# Shaping an antibody Fv against the arginine repressor C-terminal domain

A lone proline sits beside a glycine in a loop of the target, the C-terminal domain of the arginine repressor from Streptococcus sp. oral taxon 056. This domain was paired with an antibody Fv, and each variant of the Fv was compared with the best design so far, called the parent sequence.

Target sequence: MKLAEHTILDVSFLGNMINLKLVPGSTAVIKRQIVEAFAEEIFSIIADDDSILLILKDEKNLQAILKVIKNW

Starting Fv: VH: QVQLQQSGPEDVKPGASVKISCKASGYTSPLTVSSWNWVKQSPGKGLEWLAHISEEGFTAYNPSLKSRATLTVDKSSSTVYLELRSLTSEDSSVYYCARVDFPLGGPPKYYWGQGTTVTVSS VL: DIVMTQTPSSLPVSLGDQASISCRSSQSLLSSLGNNAIEWYLQKPGQSPKLLIYKASNRASGVPDRFSGSGSGTDFTLKISRVEAEDLGIYYCFQFLSFPLTFGAGTKLELK

Here is the predicted structure of the unmutated complex.
Amino acid sequence: MKLAEHTILDVSFLGNMINLKLVPGSTAVIKRQIVEAFAEEIFSIIADDDSILLILKDEKNLQAILKVIKNW
Amino acid sequence: QVQLQQSGPEDVKPGASVKISCKASGYTSPLTVSSWNWVKQSPGKGLEWLAHISEEGFTAYNPSLKSRATLTVDKSSSTVYLELRSLTSEDSSVYYCARVDFPLGGPPKYYWGQGTTVTVSS
Amino acid sequence: DIVMTQTPSSLPVSLGDQASISCRSSQSLLSSLGNNAIEWYLQKPGQSPKLLIYKASNRASGVPDRFSGSGSGTDFTLKISRVEAEDLGIYYCFQFLSFPLTFGAGTKLELK
């Protein structure tokens, strides 16, 4: 609950891709949590200063993964 | 708690460069991610965000700097540097460093330095 | 760039008055998680800025309850229910939704 509430500004998705807009400078902490929780589901993850692009191996898990991330 | 200590005042001539430091001391919990910002305040004017550097080294600069600024961080000394080049009288201001800590537990924590006065006089 | 339009620029008050400061953003600051990417700062004379309000309506630690923030999307208000001498200074709103990060121009709260 606590981390996402303070860091995630926007969430969007397309197919098997999730785009997160983040508080500037918080991407490293969110990326670390994503990798720890979903290593087996991730095809690729790319981060910059205020965003993360998460590409999943299978889009059918997308909504479940989003729900977990939003509740961090 | 973290305290931010900035370098002392600078008196320089137009065209010169200045490098301002901001050193963090005190306790930071394990696995905390930090980011840094520089904020300018000209006499009789408000606050202007200048630049940002993340723990991973990503930078963002206000276009108003016209590529005259460089941020660097020395992680071993917990010190961030702002270098400003090709100074004009419009750069005469107080420069603040600010730091945001993103701990694993709890809300972000905010810290400000005391400010560094830069005076550019012809 | 997101423009933060802050009004008024100067707010003369007597101690004990209610004060109200407005900030409007050129784009919505509302996140998909229901939080607004706006903060309020007070800079007292001779001091560094200090955080008063985060996420539009949450008081920072140690901030008295006479300060309240409200609004969502593009319109935000900071209110002081009974102005005290230590409240004098310049108030800034600040957005951190997108680069470049931007402050409002400031509102000077001063005695009549």
């Amino acid at each position: 609950m606590k981390l996402a509430e303070h860091t995630i500004l926007d969430v969007s998705f397309l197919g098997n891709m999730i785009n997160l807009k983040l508080v500037p400078g918080s991407t490293a902490v969110i990326k670390r949590q994503i990798v720890e929780a979903f290593a087996e589901e991730i095809f690729s993850i790319i981060a910059d200063d205020d965003s993360i692009l998460l590409i999943l191996k299978d889009e059918k898990n997308l909504q479940a993964i989003l729900k977990v991330i939003k509740n961090w | 708690q973290v305290q931010l200590q900035q370098s002392g005042p600078e008196d320089v001539k137009p065209g010169a460069s200045v490098k301002i430091s901001c050193k963090a001391s005190g306790y930071t919990s394990p696995l905390t991610v930090s980011s840094w910002n520089w904020v300018k305040q000209s006499p009789g004017k408000g606050l202007e965000w200048l630049a940002h550097i993340s723990e991973e080294g990503f930078t963002a600069y206000n276009p108003s700097l016209k590529s005259r600024a460089t941020l660097t961080v020395d992680k071993s000394s917990s010190t961030v540097y702002l270098e400003l080049r090709s100074l004009t009288s419009e750069d005469s201001s107080v420069y603040y460093c600010a730091r945001v800590d993103f701990p694993l537990g709890g809300p972000p924590k905010y810290y400000w330095g005391q400010g560094t006065t830069v005076t550019v006089s012809s | 760039d997101i423009v933060m339009t802050q009004t008024p620029s100067s707010l003369p008050v007597s101690l004990g008055d209610q004060a109200s400061i407005s900030c409007r953003s050129s784009q919505s600051l509302l996140s998909s998680l229901g939080n607004n990417a706006i903060e309020w700062y007070l800079q007292k004379p001779g001091q560094s800025p200090k955080l008063l309000i985060y996420k539009a309506s949450n008081r920072a630690s140690g901030v008295p309850d006479r300060f309240s923030g409200s609004g969502s999307g593009t319109d935000f208000t900071l209110k002081i229910s009974r102005v005290e001498a230590e409240d004098l200074g310049i108030y800034y709103c600040f957005q951190f939704l997108s680069f470049p990060l931007t402050f409002g121009a400031g509102t000077k709260l001063e005695l009549k």

All structures and effects on binding were computed predictions, not measurements. Binder residues are marked HC (heavy chain) or LC (light chain) and numbered sequentially along each chain, rather than by an antibody convention. Residues without a chain label belong to the target.

## 1. HC Gly106→Arg / LC Leu101→Asn

Should the binder carry HC Gly106→Arg / LC Leu101→Asn, the prediction ran, its affinity would fall. The substitutions put a long, charged side chain into CDR-H3 and a polar amide into CDR-L3. Neither this variant nor the starting Fv could be placed reliably on the target, so no contacts explained the decline. The starting sequence remained the parent.

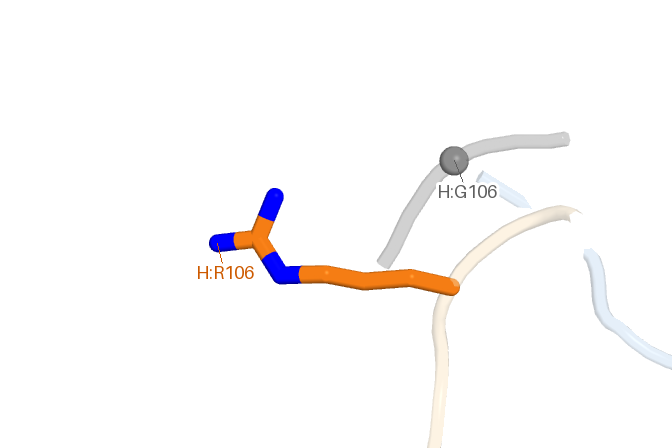
HC Gly106→Arg is shown with the old residue in gray and the new one in orange, while target residues, blue in these close-ups, are too distant to appear. These views use one predicted model apiece and draw its polar contacts as dashes; the text follows the consensus of the predictions, so the two can differ.

## 2. LC Phe99→Lys

According to the structural model, LC Phe99→Lys greatly increased binding. The Fv now took up a well-defined position, with the new CDR-L3 lysine forming salt bridges to Asp49 and Asp50. Phenylalanine had offered no countercharge to this acidic loop, whereas lysine apparently anchored the binder there. The variant became the parent sequence.

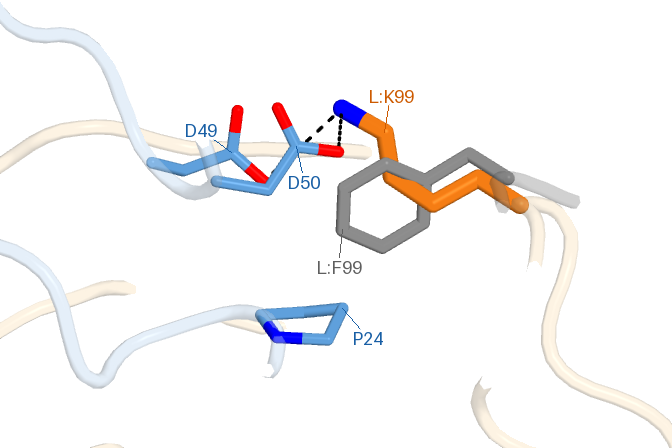
LC Phe99→Lys is shown with target Pro24, Asp49 and Asp50.

## 3. HC Leu31→Ser / HC Val33→Ser / HC Glu56→Asp

Versus the parent sequence, the HC Leu31→Ser / HC Val33→Ser / HC Glu56→Asp variant was predicted to be the stronger binder. All three positions faced a target helix. In CDR-H1, HC Ser31 kept a backbone hydrogen bond to Arg32 without the leucine's packing, and HC Ser33 lay against Ala28 and Val29 as valine had. In CDR-H2, the shorter HC Asp56 still met Ala28 but lost the salt bridge to Lys31.

Elsewhere, LC Tyr54 and LC Lys55 reached His6, and a backbone hydrogen bond between LC Leu97 and Lys21 disappeared. Smaller side chains may have let the Fv settle more favorably, although no single substitution could be credited. All three were carried forward.

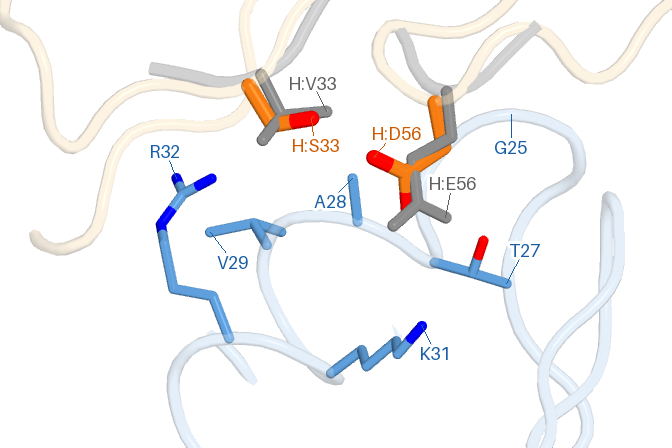
HC Val33→Ser / HC Glu56→Asp is shown with target Ala28, Val29, Lys31 and Arg32.

## 4. HC Ser54→Asp

What HC Ser54→Asp did, in essence, was boost predicted binding. Both side chains rested against Gly25, so the direct contact of this CDR-H2 residue did not explain the gain. Around it, HC Asp56 formed a salt bridge with Lys31, HC Phe102 met Gly25, and LC Lys99 packed against Asp49, while LC Tyr54 left His6. The benefit plausibly came from this wider adjustment, and the aspartate was retained.

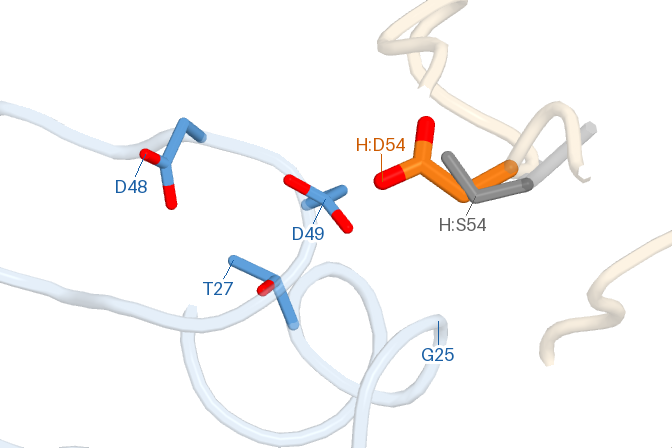
HC Ser54→Asp is shown with target Gly25, Thr27, Asp48 and Asp49.

## 5. HC Pro30→Leu / LC Asn35→Tyr

Judged against the parent sequence, HC Pro30→Leu / LC Asn35→Tyr conferred improved binding in the model. In CDR-L1, asparagine had only grazed Glu5. The larger tyrosine lay across Glu5, Ile8 and Leu9 and hydrogen-bonded to the Ile8 backbone, pairing a broad ring with a polar tip. HC position 30 made only glancing contact with Arg32, before and after.

New hydrogen bonds also joined HC Ser33 to Arg32 and LC Lys55 to the Glu5 backbone. HC Asp54 reached Asp49, while HC Glu55 lost its salt bridge to Arg32. The contacts suggested tyrosine as the likelier contributor, but it was not tested alone. Both substitutions entered the parent sequence.

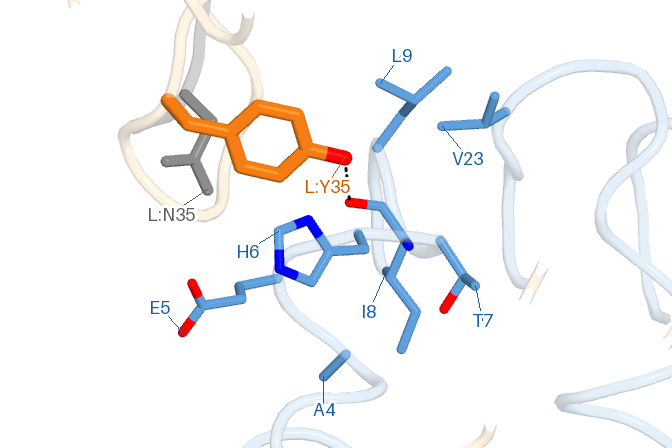
LC Asn35→Tyr is shown with target Glu5, Ile8, Leu9 and their neighbors.

## 6. HC Ser33→Leu / LC Ser32→Asp / LC Leu97→Gln

With HC Ser33→Leu / LC Ser32→Asp / LC Leu97→Gln in place, affinity was expected to fall sharply. HC Ser33 had hydrogen-bonded to Arg32 and the Val29 backbone, whereas leucine merely packed against Arg32 and Val35. LC Ser32 had hydrogen-bonded to Asp10 and the Leu9 backbone, but its replacement lay against Trp72. LC Gln97 gave up the leucine's contact with Leu9 and only brushed Met1.

Such different partners indicated that the binder had shifted. Crowding at the helix, repulsion from Asp10 and the loss of nonpolar packing could each have contributed. The variant was discarded.

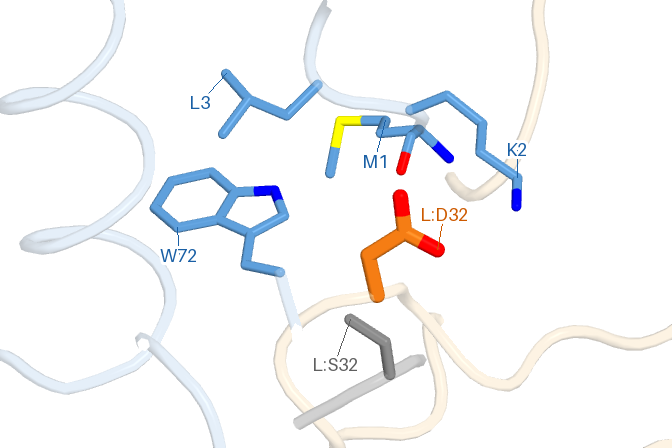
LC Ser32→Asp is shown with target Met1, Lys2, Leu3 and Trp72, with the old binder superimposed on the new pose.

## 7. HC Ser35→Pro / LC Leu97→Ile

According to the structural model, HC Ser35→Pro / LC Leu97→Ile greatly decreased binding. Each position kept its partner, Gly25 and Leu9 respectively. However, the hydrogen bonds from HC Ser31 to Arg32 and from HC Ser33 to the Val29 backbone were lost, and new contacts, including HC Thr32 with Val29, evidently did not compensate. Proline restricts the backbone and may have distorted CDR-H1, though a cost from isoleucine could not be excluded. Neither was kept.

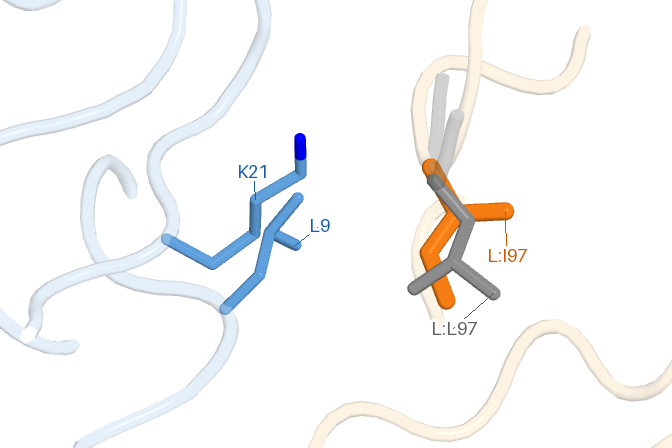
LC Leu97→Ile is shown with target Leu9 and Lys21.

## 8. HC Ser31→Val / HC Ser35→His / LC Tyr35→Phe

Versus the parent sequence, the HC Ser31→Val / HC Ser35→His / LC Tyr35→Phe variant was computed to be much the weaker binder. LC Phe35 preserved the ring's packing but, lacking a hydroxyl, lost the hydrogen bond to Ile8. HC Val31 made no lasting contact, and the backbone hydrogen bond to Arg32 passed to HC Thr32. HC His35 gained a hydrogen bond to the Gly25 backbone, while HC Ser33 lost its bonds to Val29 and Arg32. Disturbed hydrogen bonding on either chain could have been responsible, and the parent sequence stood.

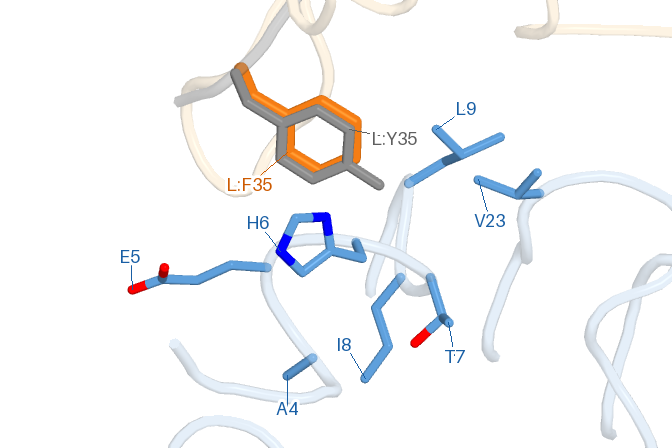
LC Tyr35→Phe is shown with target Glu5, Ile8, Leu9 and their neighbors.

## 9. LC Lys99→Leu

What LC Lys99→Leu did was reduce predicted binding severely. Leucine still touched Pro24 but could not form salt bridges with Asp49 and Asp50. HC Asp54 also parted from Asp49, and HC Phe102 from Gly25. Since both phenylalanine and leucine fared far worse than lysine, positive charge appeared to matter more here than nonpolar bulk. The lysine stayed.

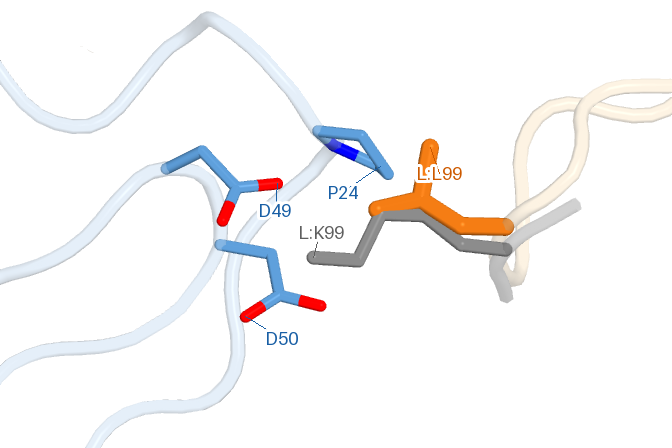
LC Lys99→Leu is shown with target Pro24, Asp49 and Asp50.

## 10. HC Leu104→Tyr / LC Tyr35→Asn / LC Ser98→Asp

Judged against the parent sequence, HC Leu104→Tyr / LC Tyr35→Asn / LC Ser98→Asp conferred diminished binding in the model. In CDR-H3, HC Tyr104 exchanged Met1 for Val29 and added a hydrogen bond to Gln33. LC Asn35 bonded to the Glu5 backbone but surrendered the tyrosine's broad packing and its bond to Ile8. Where serine had made no consistent contact, LC Asp98 formed a salt bridge with Lys21 but also approached the like-charged Asp50. Lost packing and repulsion may have outweighed the new polar contacts. None of the substitutions was retained.

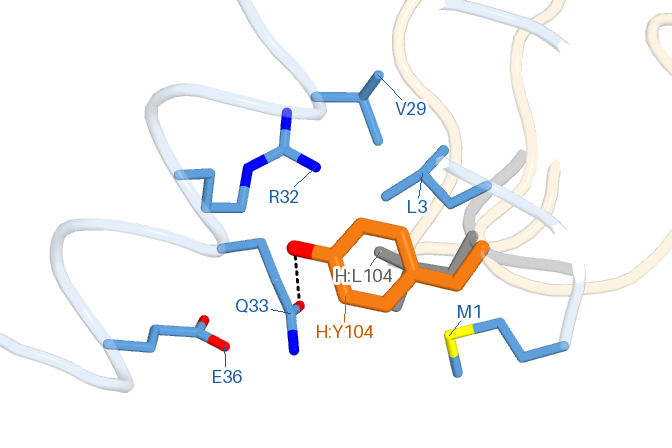
HC Leu104→Tyr is shown with target Met1, Val29, Arg32 and Gln33.

## 11. LC Ser31→Leu

Were the binder to carry LC Ser31→Leu, its predicted affinity would fall steeply. Both residues touched Leu9, but the neighboring LC Ser32 lost its hydrogen bonds to the Leu9 backbone and its packing against Asp10. The bulkier leucine probably displaced CDR-L1 from the target strand, where hydrogen bonds demand precise alignment. Added contacts, such as LC Leu33 with Val11, did not rescue the variant, and serine was kept.

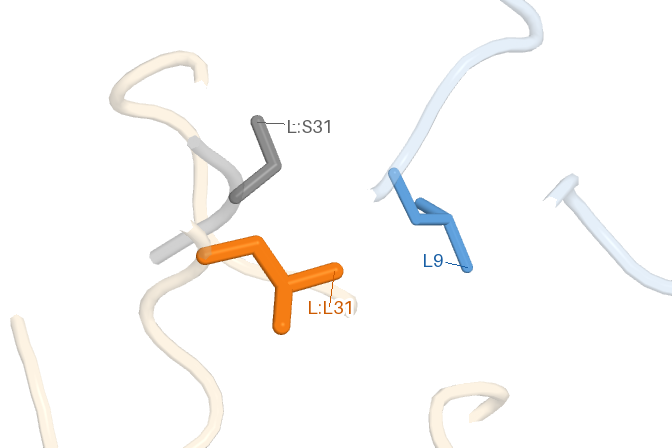
LC Ser31→Leu is shown with target Leu9.

## 12. HC Asp54→Ser / LC Ala37→Val / LC Ala60→Tyr

According to the structural model, HC Asp54→Ser / LC Ala37→Val / LC Ala60→Tyr decreased binding. HC Ser54 kept Gly25 but lost Asp49. LC Val37 skimmed Leu9, as alanine had, and also Val23, while LC position 60 in CDR-L2 remained unengaged. At the helix, HC Ser33 and HC Glu55 left Ala28, and HC Ser33 lost its bond to Arg32. The result agreed with the advantage of aspartate in variant 4, although the LC substitutions may have shared the cost. The parent sequence was unchanged.

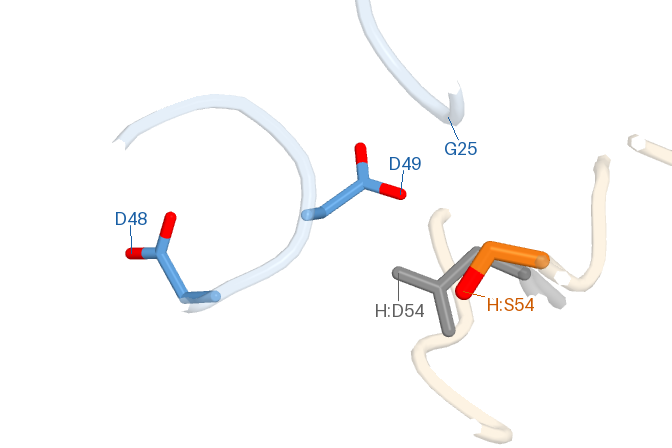
HC Asp54→Ser is shown with target Gly25, Asp48 and Asp49.

## 13. HC His52→Ile

Versus the parent sequence, the HC His52→Ile variant was predicted to be a far weaker binder. This CDR-H2 histidine had packed against Pro24 and Asp49 and hydrogen-bonded to the latter. Isoleucine retained only Pro24. HC Asp54 also lost Gly25 and Asp49, and LC Lys99 lost Pro24. A ring able to donate a hydrogen bond seemed well suited to this junction of nonpolar and acidic surfaces, and histidine remained.

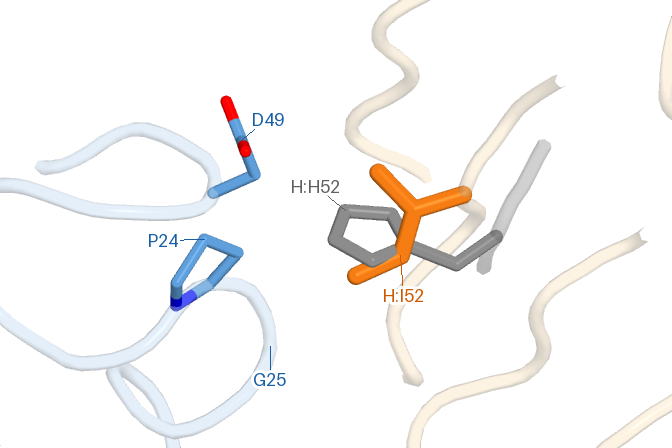
HC His52→Ile is shown with target Pro24, Gly25 and Asp49.

## 14. HC Ser35→Asn

What HC Ser35→Asn did, essentially, was leave predicted binding as it was. Asparagine lay against Gly25 just as serine had. Arg32 exchanged its hydrogen bond with HC Ser33 for a salt bridge with HC Glu55, and HC Asp54 withdrew from Gly25 and Asp49. These changes may have roughly cancelled. With no clear gain, the parent sequence kept serine.

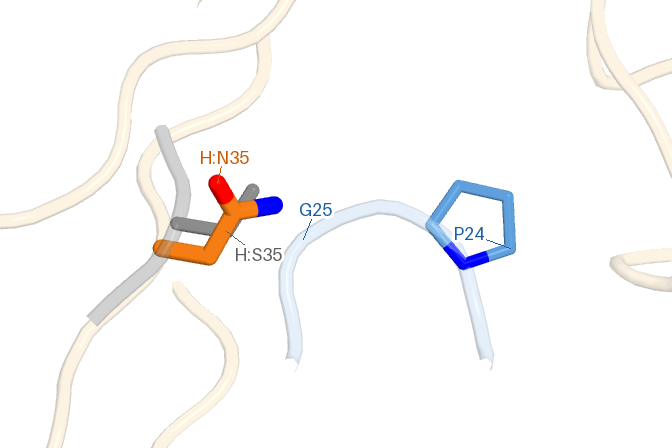
HC Ser35→Asn is shown with target Pro24 and Gly25.

## 15. HC Phe102→His

Judged against the parent sequence, HC Phe102→His conferred greatly diminished binding in the model. The CDR-H3 phenylalanine had covered Val23, Gly25, Ser26 and Val29. Histidine kept Ser26 and Val29 and reached Thr7, but left Val23 and Gly25. HC Ser31 and HC Ser33 also lost their hydrogen bonds to Arg32, although HC Glu55 gained a salt bridge there. The smaller, more polar ring probably fitted this largely nonpolar patch less well, and it was not adopted.

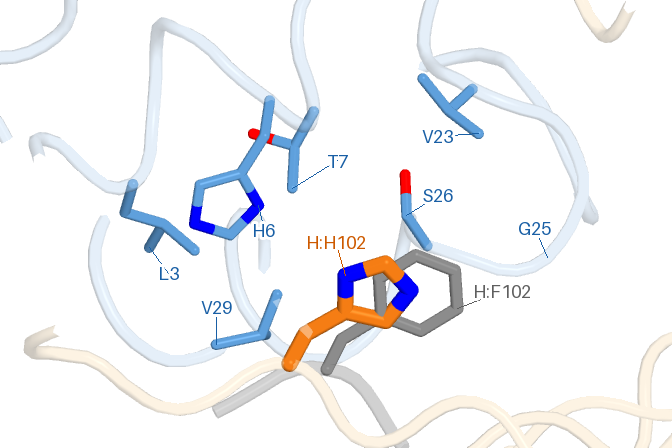
HC Phe102→His is shown with target Thr7, Val23, Gly25, Ser26 and Val29.

## The resulting design

Variant 5 was the best overall and was predicted to bind far better than the starting Fv, with a confidently modelled interface. It carried HC Pro30→Leu / HC Leu31→Ser / HC Val33→Ser / HC Ser54→Asp / HC Glu56→Asp / LC Asn35→Tyr / LC Phe99→Lys.

Final Fv: VH: QVQLQQSGPEDVKPGASVKISCKASGYTSLSTSSSWNWVKQSPGKGLEWLAHIDEDGFTAYNPSLKSRATLTVDKSSSTVYLELRSLTSEDSSVYYCARVDFPLGGPPKYYWGQGTTVTVSS VL: DIVMTQTPSSLPVSLGDQASISCRSSQSLLSSLGYNAIEWYLQKPGQSPKLLIYKASNRASGVPDRFSGSGSGTDFTLKISRVEAEDLGIYYCFQFLSKPLTFGAGTKLELK

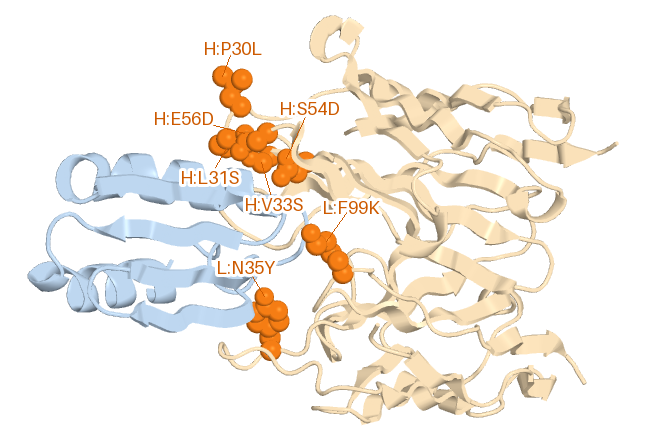
The whole final complex is shown with the target in pale blue, the binder in pale orange and side chains that differ from the start as orange spheres.

## What the target wanted from a binder

At the acidic loop, the predictions favored a positive charge, LC Lys99, beside Asp49 and Asp50, and a hydrogen-bonding ring, HC His52, against Pro24 and Asp49. The patch around Val23 and Gly25 suited the nonpolar aromatic ring of HC Phe102. Aspartate was preferred to serine at HC position 54, perhaps indirectly, while HC position 35 accepted either serine or asparagine.

On the flanks, the favored design used small residues, with HC Ser31 and HC Ser33 against the helix bearing Arg32, and LC Ser31 and LC Ser32 against the strand at Leu9 and Asp10. LC Tyr35 supplied both packing and a hydrogen bond at Ile8. Of these flanking positions, only LC position 31 was tested alone.

The predictions argued against nonpolar replacements for LC Lys99 or HC His52, a polar ring at HC position 102, and added bulk at LC position 31. Less certainly, they disfavored proline at HC position 35 and acidic residues at LC positions 32 and 98. Overall, they favored complementary charge at the acidic loop, aromatic packing on the nonpolar surfaces, and side chains small enough to preserve hydrogen bonds to the target backbone.